Scientist: The target is a YigZ family protein from a Clostridiales bacterium: MEFAKTNEIVEKKSKFLGFLLECEDEETIKKALECLKKEHKKANHICWAGRMKSPFFEKAVDDGEPSGTAGRPILGVMQKKDKQNACIFVVRYFGGIKLGAGGLVRAYAKVAADLLQ

The starting binder is a nanobody, numbered sequentially rather than by an antibody scheme: QVQLQESGGGLVQAGGSLRLSCAASGRTSSIIVMGWFRKAPGKEREFVAAIILGLDVTYYADSVKGRFAFSRDNAKNTVYLQMNSLKPEDTAVYYCVADLDGSSSSASGFDDDYWGQGTQVTVSS

This is the structural model for those sequences.
């Protein structure tokens, strides 16, 4: 699976790895998610958001993060930047220091924003 | 370092409206995220709405999208949550939250978010 761009940030010792997938169908998203799950077996969360124009698709997934703290921030950034026909995945490895809800929002949004610069 | 004061809660009939305010004071220039969360009895704390200030990104939980509107007044360091078409399911204590840039220096295992004391919203059927 080839991603258009990847990045990494560290917040409170947690590692957030970002992956930008350009895609035009939901099956490609599913394949990418399975690849990431296999490559990142020790990850605590693989959160994501995706947007496609035709057929219309919009989804945000928190994957065990508190509701609204991961996938929604990613989607919000994609919407603000008018990024379509794409999916952003963020793989998190917990670093031993708990982020609060606002801190999670900031971290996931930052990964997404940096990928779309 | 940052203090948050919520106001605007109360009792309202289903279909009604309320406007919550959250005024921030202290080191407000370091705030990166402001948002609203709510807690109903017997449920986990739930995200409602947030703004990521450096990116000017505002977003909402699915359950409130189209009914709630988040706005801010930068001159007053205040954010607002306009809540329209209220439902009994919206009944909760609503908390304002702020997250600050540069909090990495306090890496002792404590949550760096700042929370208000909450304001009760009760929606009767």
């Amino acid at each position: 699976m080839e991603f258009a761009k990847t990045n990494e940030i560290v917040e409170k010792k947690s590692k957030f790895l970002g992956f930008l997938l350009e895609c035009e169908d939901e099956e490609t998203i599913k394949k990418a998610l399975e690849c990431l799950k296999k490559e990142h077996k020790k990850a605590n969360h693989i959160c994501w958001a995706g947007r496609m124009k035709s057929p219309f698709f919009e989804k945000a997934v928190d994957d065990g993060e508190p509701s609204g703290t991961a996938g929604r921030p990613i989607l919000g950034v994609m919407q603000k930047k008018d990024k379509q026909n794409a999916c952003i995945f963020v793989v998190r490895y917990f670093g031993g220091i708990k982020l609060g809800a606002g801190g999670l929002v900031r971290a996931y949004a930052k990964v997404a924003a940096d990928l779309l610069q | 370092q940052v203090q948050l004061q919520e106001s605007g809660g109360g009792l309202v009939q289903a279909g009604g409206s309320l406007r919550l305010s959250c005024a921030a004071s202290g080191r407000t220039s370091s705030i990166i995220v402001m948002g609203w969360f709510r807690k109903a009895p017997g449920k986990e704390r739930e995200f409602v709405a947030a703004i990521i200030l450096g990116l000017d990104v505002t977003y909402y939980a699915d359950s409130v999208k189209g009914r709630f509107a988040f706005s801010r007044d930068n001159a007053k360091n205040t954010v607002y949550l306009q809540m329209n078409s209220l439902k009994p399911e919206d009944t909760a204590v609503y908390y304002c939250v702020a997250d600050l840039d540069g909090s990495s220096s306090s890496a002792s295992g404590f949550d760096d978010d700042y929370w208000g004391q909450g304001t009760q919203v009760t929606v009767s059927s």

How does it sit?

Colleague: Binder I32, V33, I52 and L55 cover the target's helical stretch from V105 to A113, while V57 and Y59 lie along its R72 to K80. Binder D56, D62, D99 and D112 form salt bridges with target K80, R72, R106 and K12, respectively, and D113 hydrogen-bonds to the target backbone from A101 to G103. All structures and binding effects here are computed, not measured.

Scientist: What does G102S in CDR3 do?

Colleague: Predicted affinity increases. Glycine has no stable contact, whereas serine hydrogen-bonds to target R106, which plausibly explains the gain. This becomes the parent sequence, the one the next step builds on.

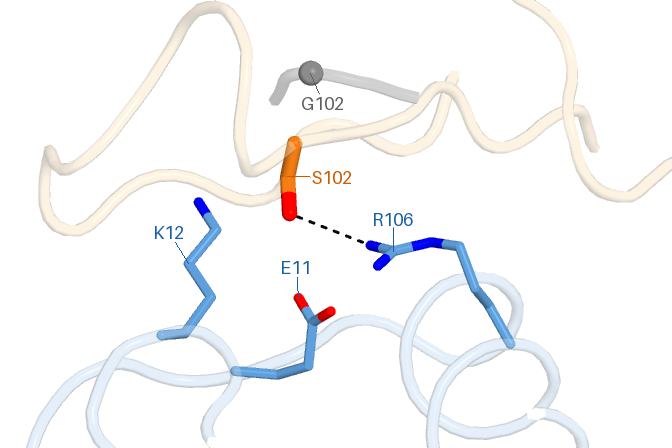
G102S near target E11, K12 and R106, with the old binder overlaid on the new pose, the old residue gray, the new orange and the target blue. In every panel, a dashed line is a polar contact in that particular model; a bond that most other predictions lack is treated as absent in the text.

Scientist: And I52V in CDR2?

Colleague: It ranks far lower. Isoleucine rests against target V105 and A109, and with the shorter valine no reliable pose emerges. Lost hydrophobic packing may be the cause in this parent sequence, which stays.

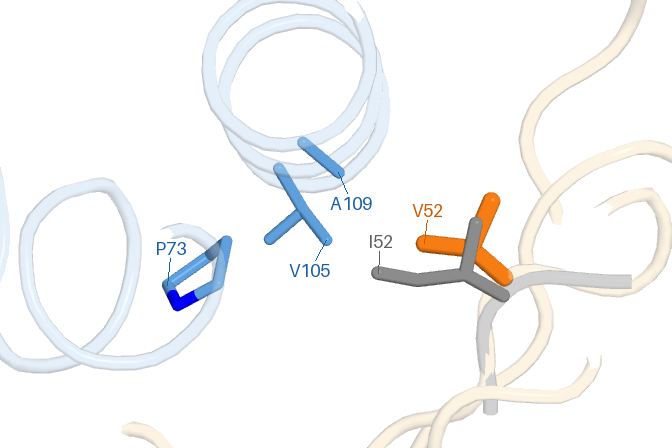
I52V with target P73, V105 and A109.

Scientist: What about D113H in CDR3?

Colleague: It comes out far behind in the prediction and is dropped. Aspartate bonds to the backbone of target A101, G102 and G103 at a helix start, where negative charge is generally welcome. The histidine variant cannot be placed confidently, suggesting that this pose relies on those bonds.

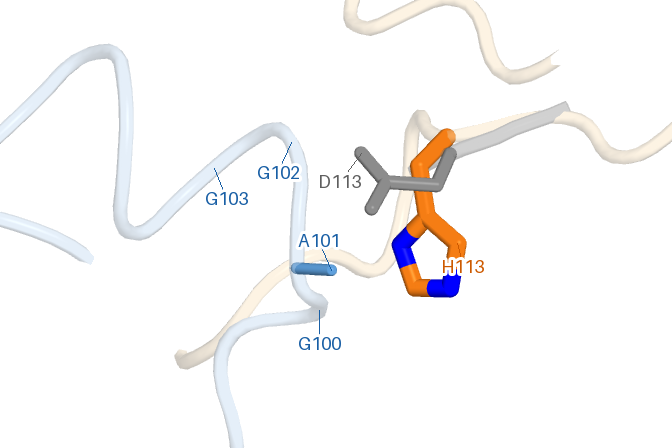
D113H overlaid on the earlier pose, with target G100 through G103.

Scientist: How does Y59L/D99Y fare?

Colleague: It is expected to help, and becomes the parent sequence. In CDR2, tyrosine's contacts with target G68, R72, P73 and V105 give way to leucine against P73 and G76, while framework F47 picks up target R72 and V105. In CDR3, Y99 gives up aspartate's salt bridge to target R106 but hydrogen-bonds to E11 and lies against the target's L99, G102, G103 and R106. Either substitution could be responsible.

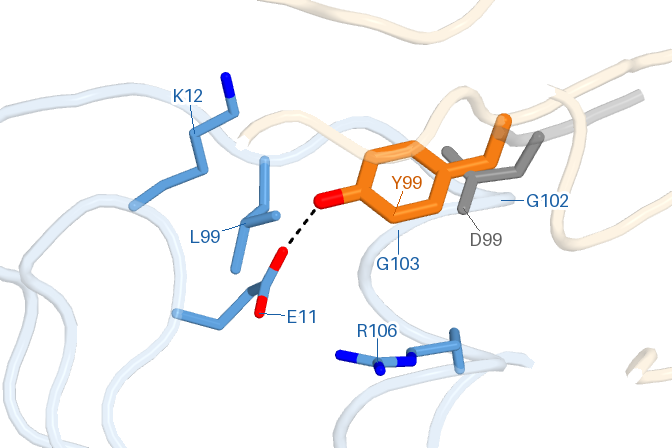
D99Y with target E11, K12, L99, G102, G103 and R106.

Scientist: What follows from L59E?

Colleague: Predicted affinity decreases, so leucine stays. Glutamate reaches target R72 and the G76 backbone, but leaves P73. Binder F47 also loses target R72 and V105, and Y99 its bond to E11. The new contacts apparently do not repay those losses.

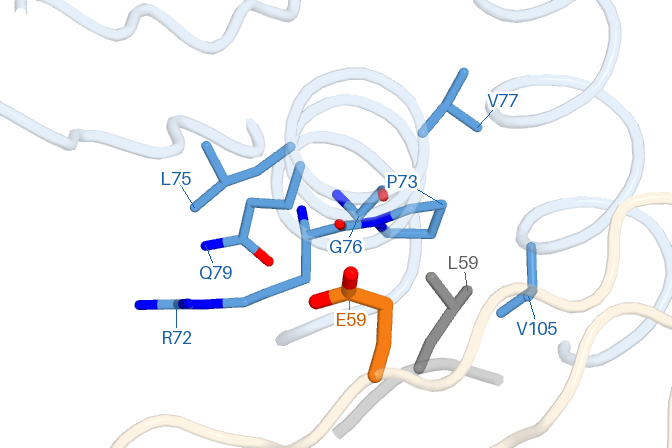
L59E with target R72, P73, G76 and V105.

Scientist: And D112I in CDR3?

Colleague: That is expected to hurt badly and is not kept. Aspartate pairs with target K12, while isoleucine finds no lasting partner. Losing the charge pair is a likely cause, though binder Y99 also loses target E11 and L99.

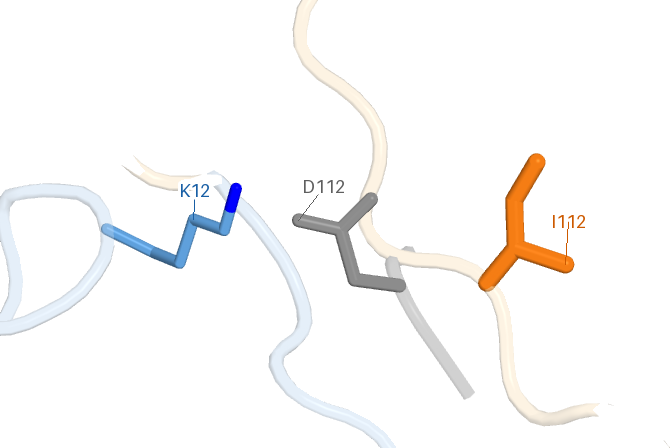
D112I with target K12.

Scientist: What happens with I52L/L59D?

Colleague: It ranks far below the parent sequence. The original side chains cover target V105 and A109, and P73 and G76, respectively. The variant has no dependable pose, so contacts cannot separate the altered branching from the added charge.

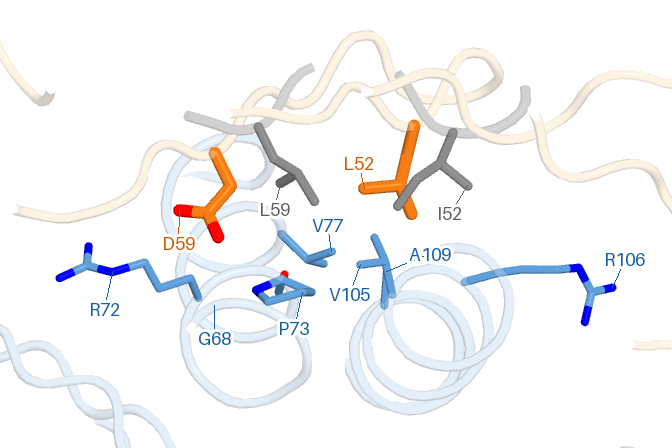
I52L/L59D with target R72, P73, V105 and A109.

Scientist: And L55Y/L59N/Y99L?

Colleague: Predicted affinity decreases sharply, and none is kept. The nanobody sits differently: its residue 55 moves from target A109, K110 and A113 to L75 and Q79. Binder N59 now meets target G68 and V105, and binder L99 meets R106 and K110. No single substitution can be blamed.

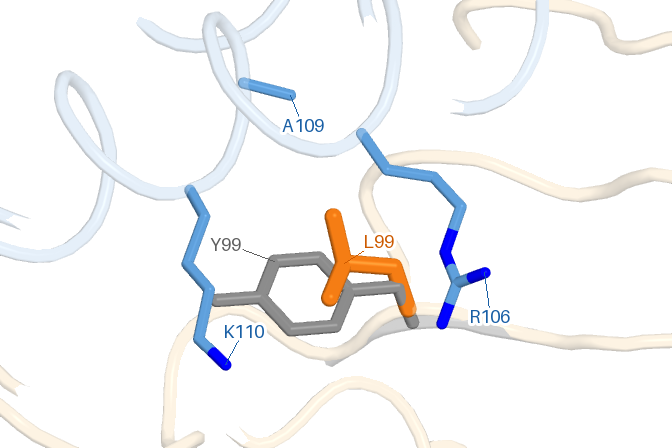
Y99L with target R106, A109 and K110, the old binder overlaid on the new pose.

Scientist: How about I52L/Y99V/S105A?

Colleague: It ranks about level, so the parent sequence stands. Binder L52 only grazes target V105 and A109, V99 retains just target G102 and G103, and A105 brushes K12 where serine had no stable contact. The contacts do not explain why this thinner packing is tolerated.

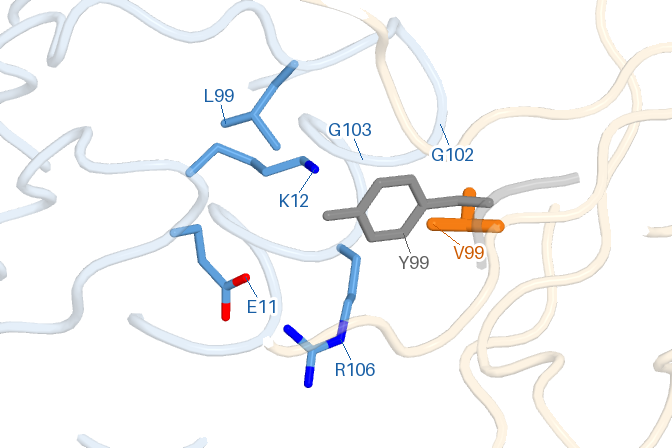
Y99V with target E11, L99, G102, G103 and R106.

Scientist: What does Y99L/S102L give?

Colleague: It is expected to be a weaker binder and is set aside. Leucine at 99 keeps target G102, G103 and R106 but loses target L99, and has no hydroxyl for E11. Leucine at 102 loses serine's faint touch on target K12. Either change may contribute.

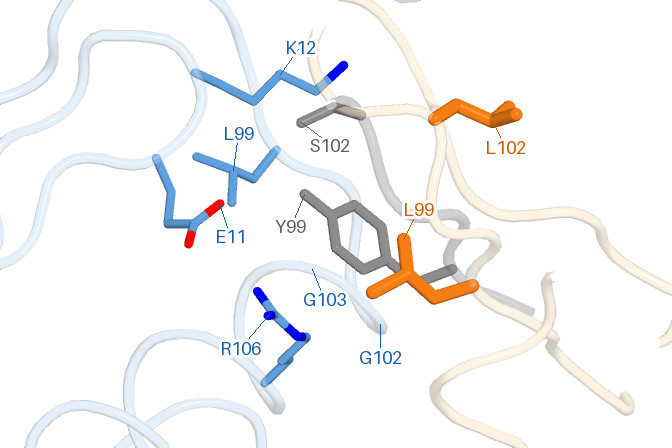
Y99L/S102L with target E11, K12, L99, G102, G103 and R106.

Scientist: And Y99R alone?

Colleague: It comes out far behind in the prediction, so tyrosine stays. Arginine bonds to the backbone of target L99, but loses E11 and brings positive charge close to target K12. Repulsion probably adds to the cost.

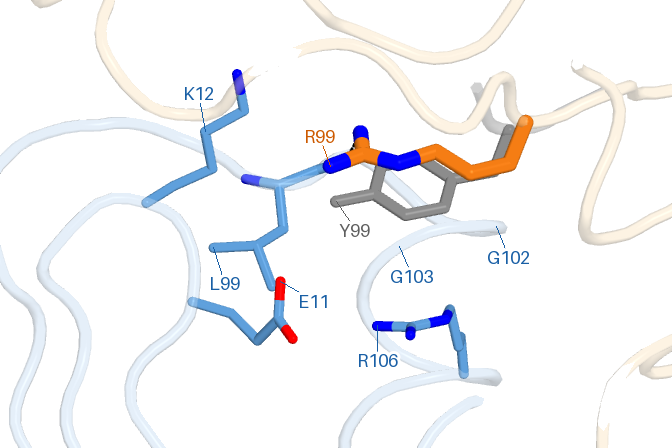
Y99R with target E11, K12, L99 and R106.

Scientist: What about V57A/S102F?

Colleague: This step ranks far lower and is discarded. In CDR2, the smaller alanine loses valine's contact with target K80, while F102 gains nothing to replace serine's brush with K12. Binder F47 also leaves target R72 and V105, and binder K65 nears the like-charged R72, so the damage may be distributed.

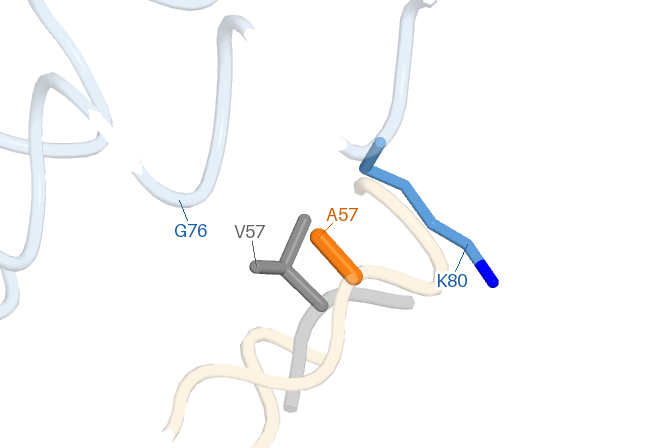
V57A with target G76 and K80.

Scientist: And D56G/L59R/Y99R?

Colleague: It is expected to be a much weaker binder, and is not carried forward. No trustworthy pose appears. The substitutions remove CDR2's salt bridge to target K80 and replace two packing side chains with arginines, which plausibly suits this basic surface poorly.

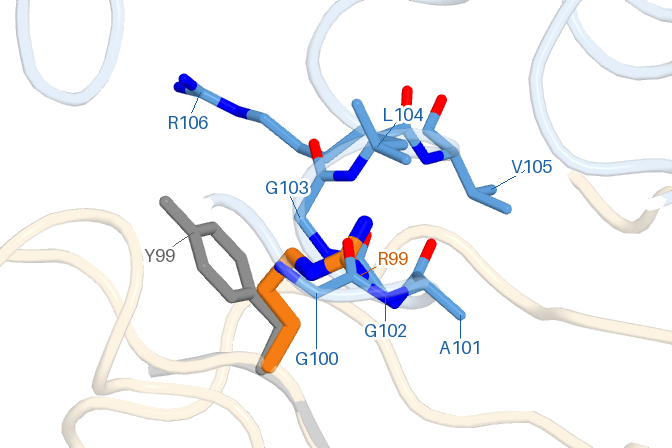
Y99R overlaid on the earlier pose, with target G100 through R106.

Scientist: How does L59Y/Y99F do?

Colleague: Predicted affinity decreases greatly, leaving the parent sequence in place. The pose shifts, with binder Y59 on target R72 and P73 rather than P73 and G76. Binder F99 lacks the hydroxyl that bonds to E11 and keeps only target G102, while framework F37 and F47 lose contacts too. The two effects cannot be separated here.

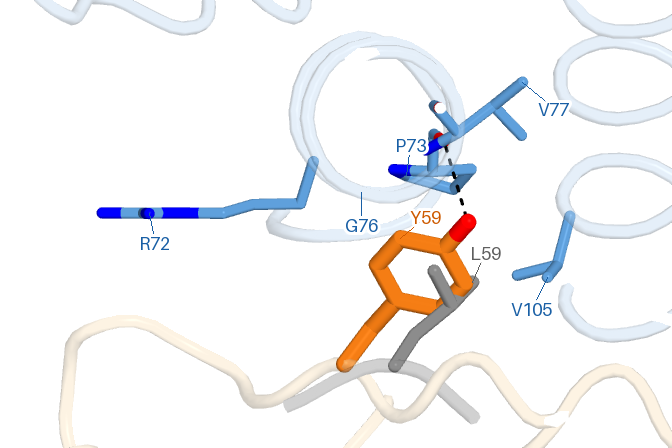
L59Y with target R72, P73, G76, V77 and V105.

Scientist: What about G109Q/D111W in CDR3?

Colleague: The pair is expected to hurt and is dropped. Binder position 109 has no stable contact either way. Tryptophan loses aspartate's packing and hydrogen bond to the backbone of target G100, a possible cause, although contacts elsewhere change too.

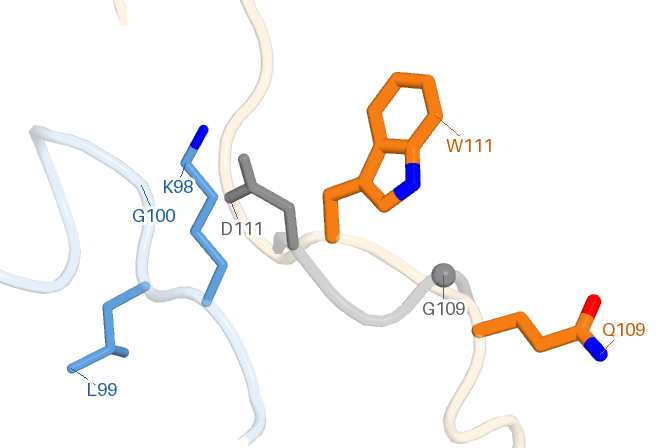
G109Q/D111W with target K98, L99 and G100.

Scientist: And I52V/S106G/D113H?

Colleague: It comes out far ahead in the prediction and becomes the parent sequence. The pose shifts, and binder residue 52 moves from target V105 and A109 to R106. H113 gives up aspartate's backbone bonds, and CDR3 position 106 has no lasting contact before or after. In CDR1, I32 and V33 gain target G102, and V33 trades R106 for V105, while framework F37 leaves target T69 and A101.

I52V and D113H each rank far lower alone, but on an earlier parent sequence lacking Y59L/D99Y. Glycine's flexibility might let CDR3 accommodate the shift, though no variant isolates it.

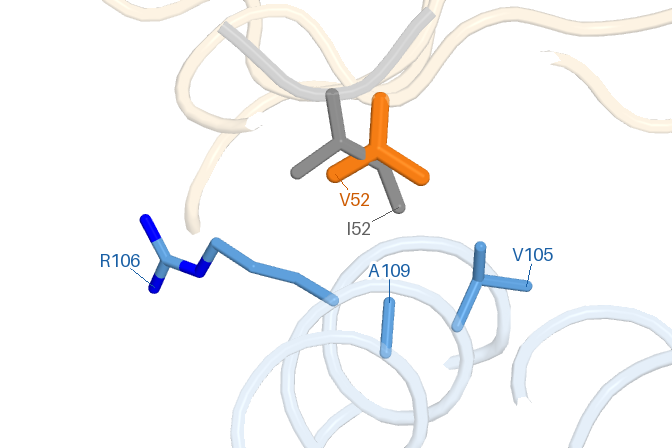
I52V with target V105, R106 and A109.

Scientist: What does L59Y do on this background?

Colleague: It ranks lower, so leucine stays. Both side chains lie against target R72 and P73, and tyrosine adds V105, so the contacts do not explain the decline.

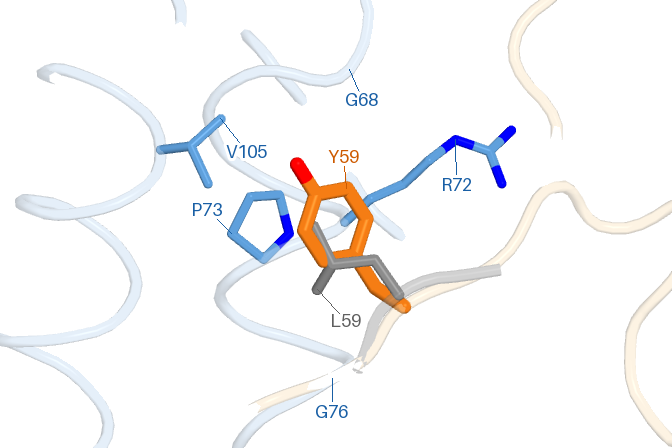
L59Y with target G68, R72, P73, G76 and V105.

Scientist: Which design is best overall?

Colleague: The one carrying I52V/Y59L/D99Y/G102S/S106G/D113H, which has a confidently modelled interface and is expected to be a much stronger binder than the start: QVQLQESGGGLVQAGGSLRLSCAASGRTSSIIVMGWFRKAPGKEREFVAAIVLGLDVTLYADSVKGRFAFSRDNAKNTVYLQMNSLKPEDTAVYYCVAYLDSSSSGASGFDDHYWGQGTQVTVSS

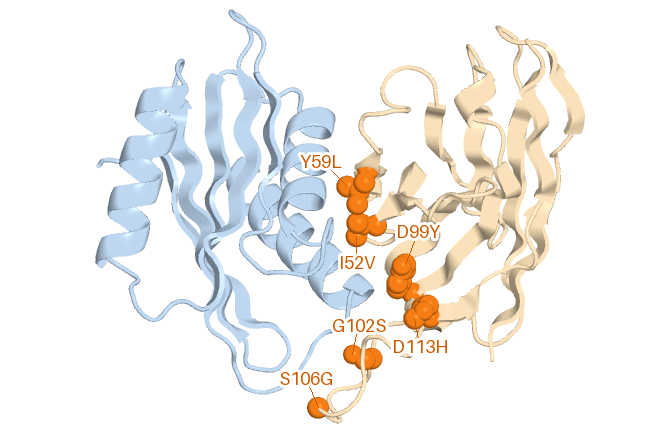
The final complex, with the target pale blue, the binder pale orange and side chains that differ from the start as orange spheres.

Scientist: So what does this target want from a binder?

Colleague: The predictions favor hydrophobic side chains over its helices. Binder I32, V33, V52 and L55 cover the target from G102 to K110, while F47, V57 and L59 cover its R72 to V77. At binder position 59, leucine is preferred to glutamate or tyrosine. At 99, tyrosine lies against target A101 and G102, though valine is tolerated in one combination.

They also favor polar partners around that core. In the final design, binder D101 pairs with target K12 and R106, and K65 with target E58. The backbones of binder L55 and D56 bond to target K80, and that of S102 to K12.

In the earlier poses, the predictions disfavor arginine at binder position 99, near target K12, and a hydrophobic replacement for binder D112. Positions 52 and 113 depend on context: valine and histidine are favored only together and alongside the other retained substitutions, so avoid assuming that either would help alone.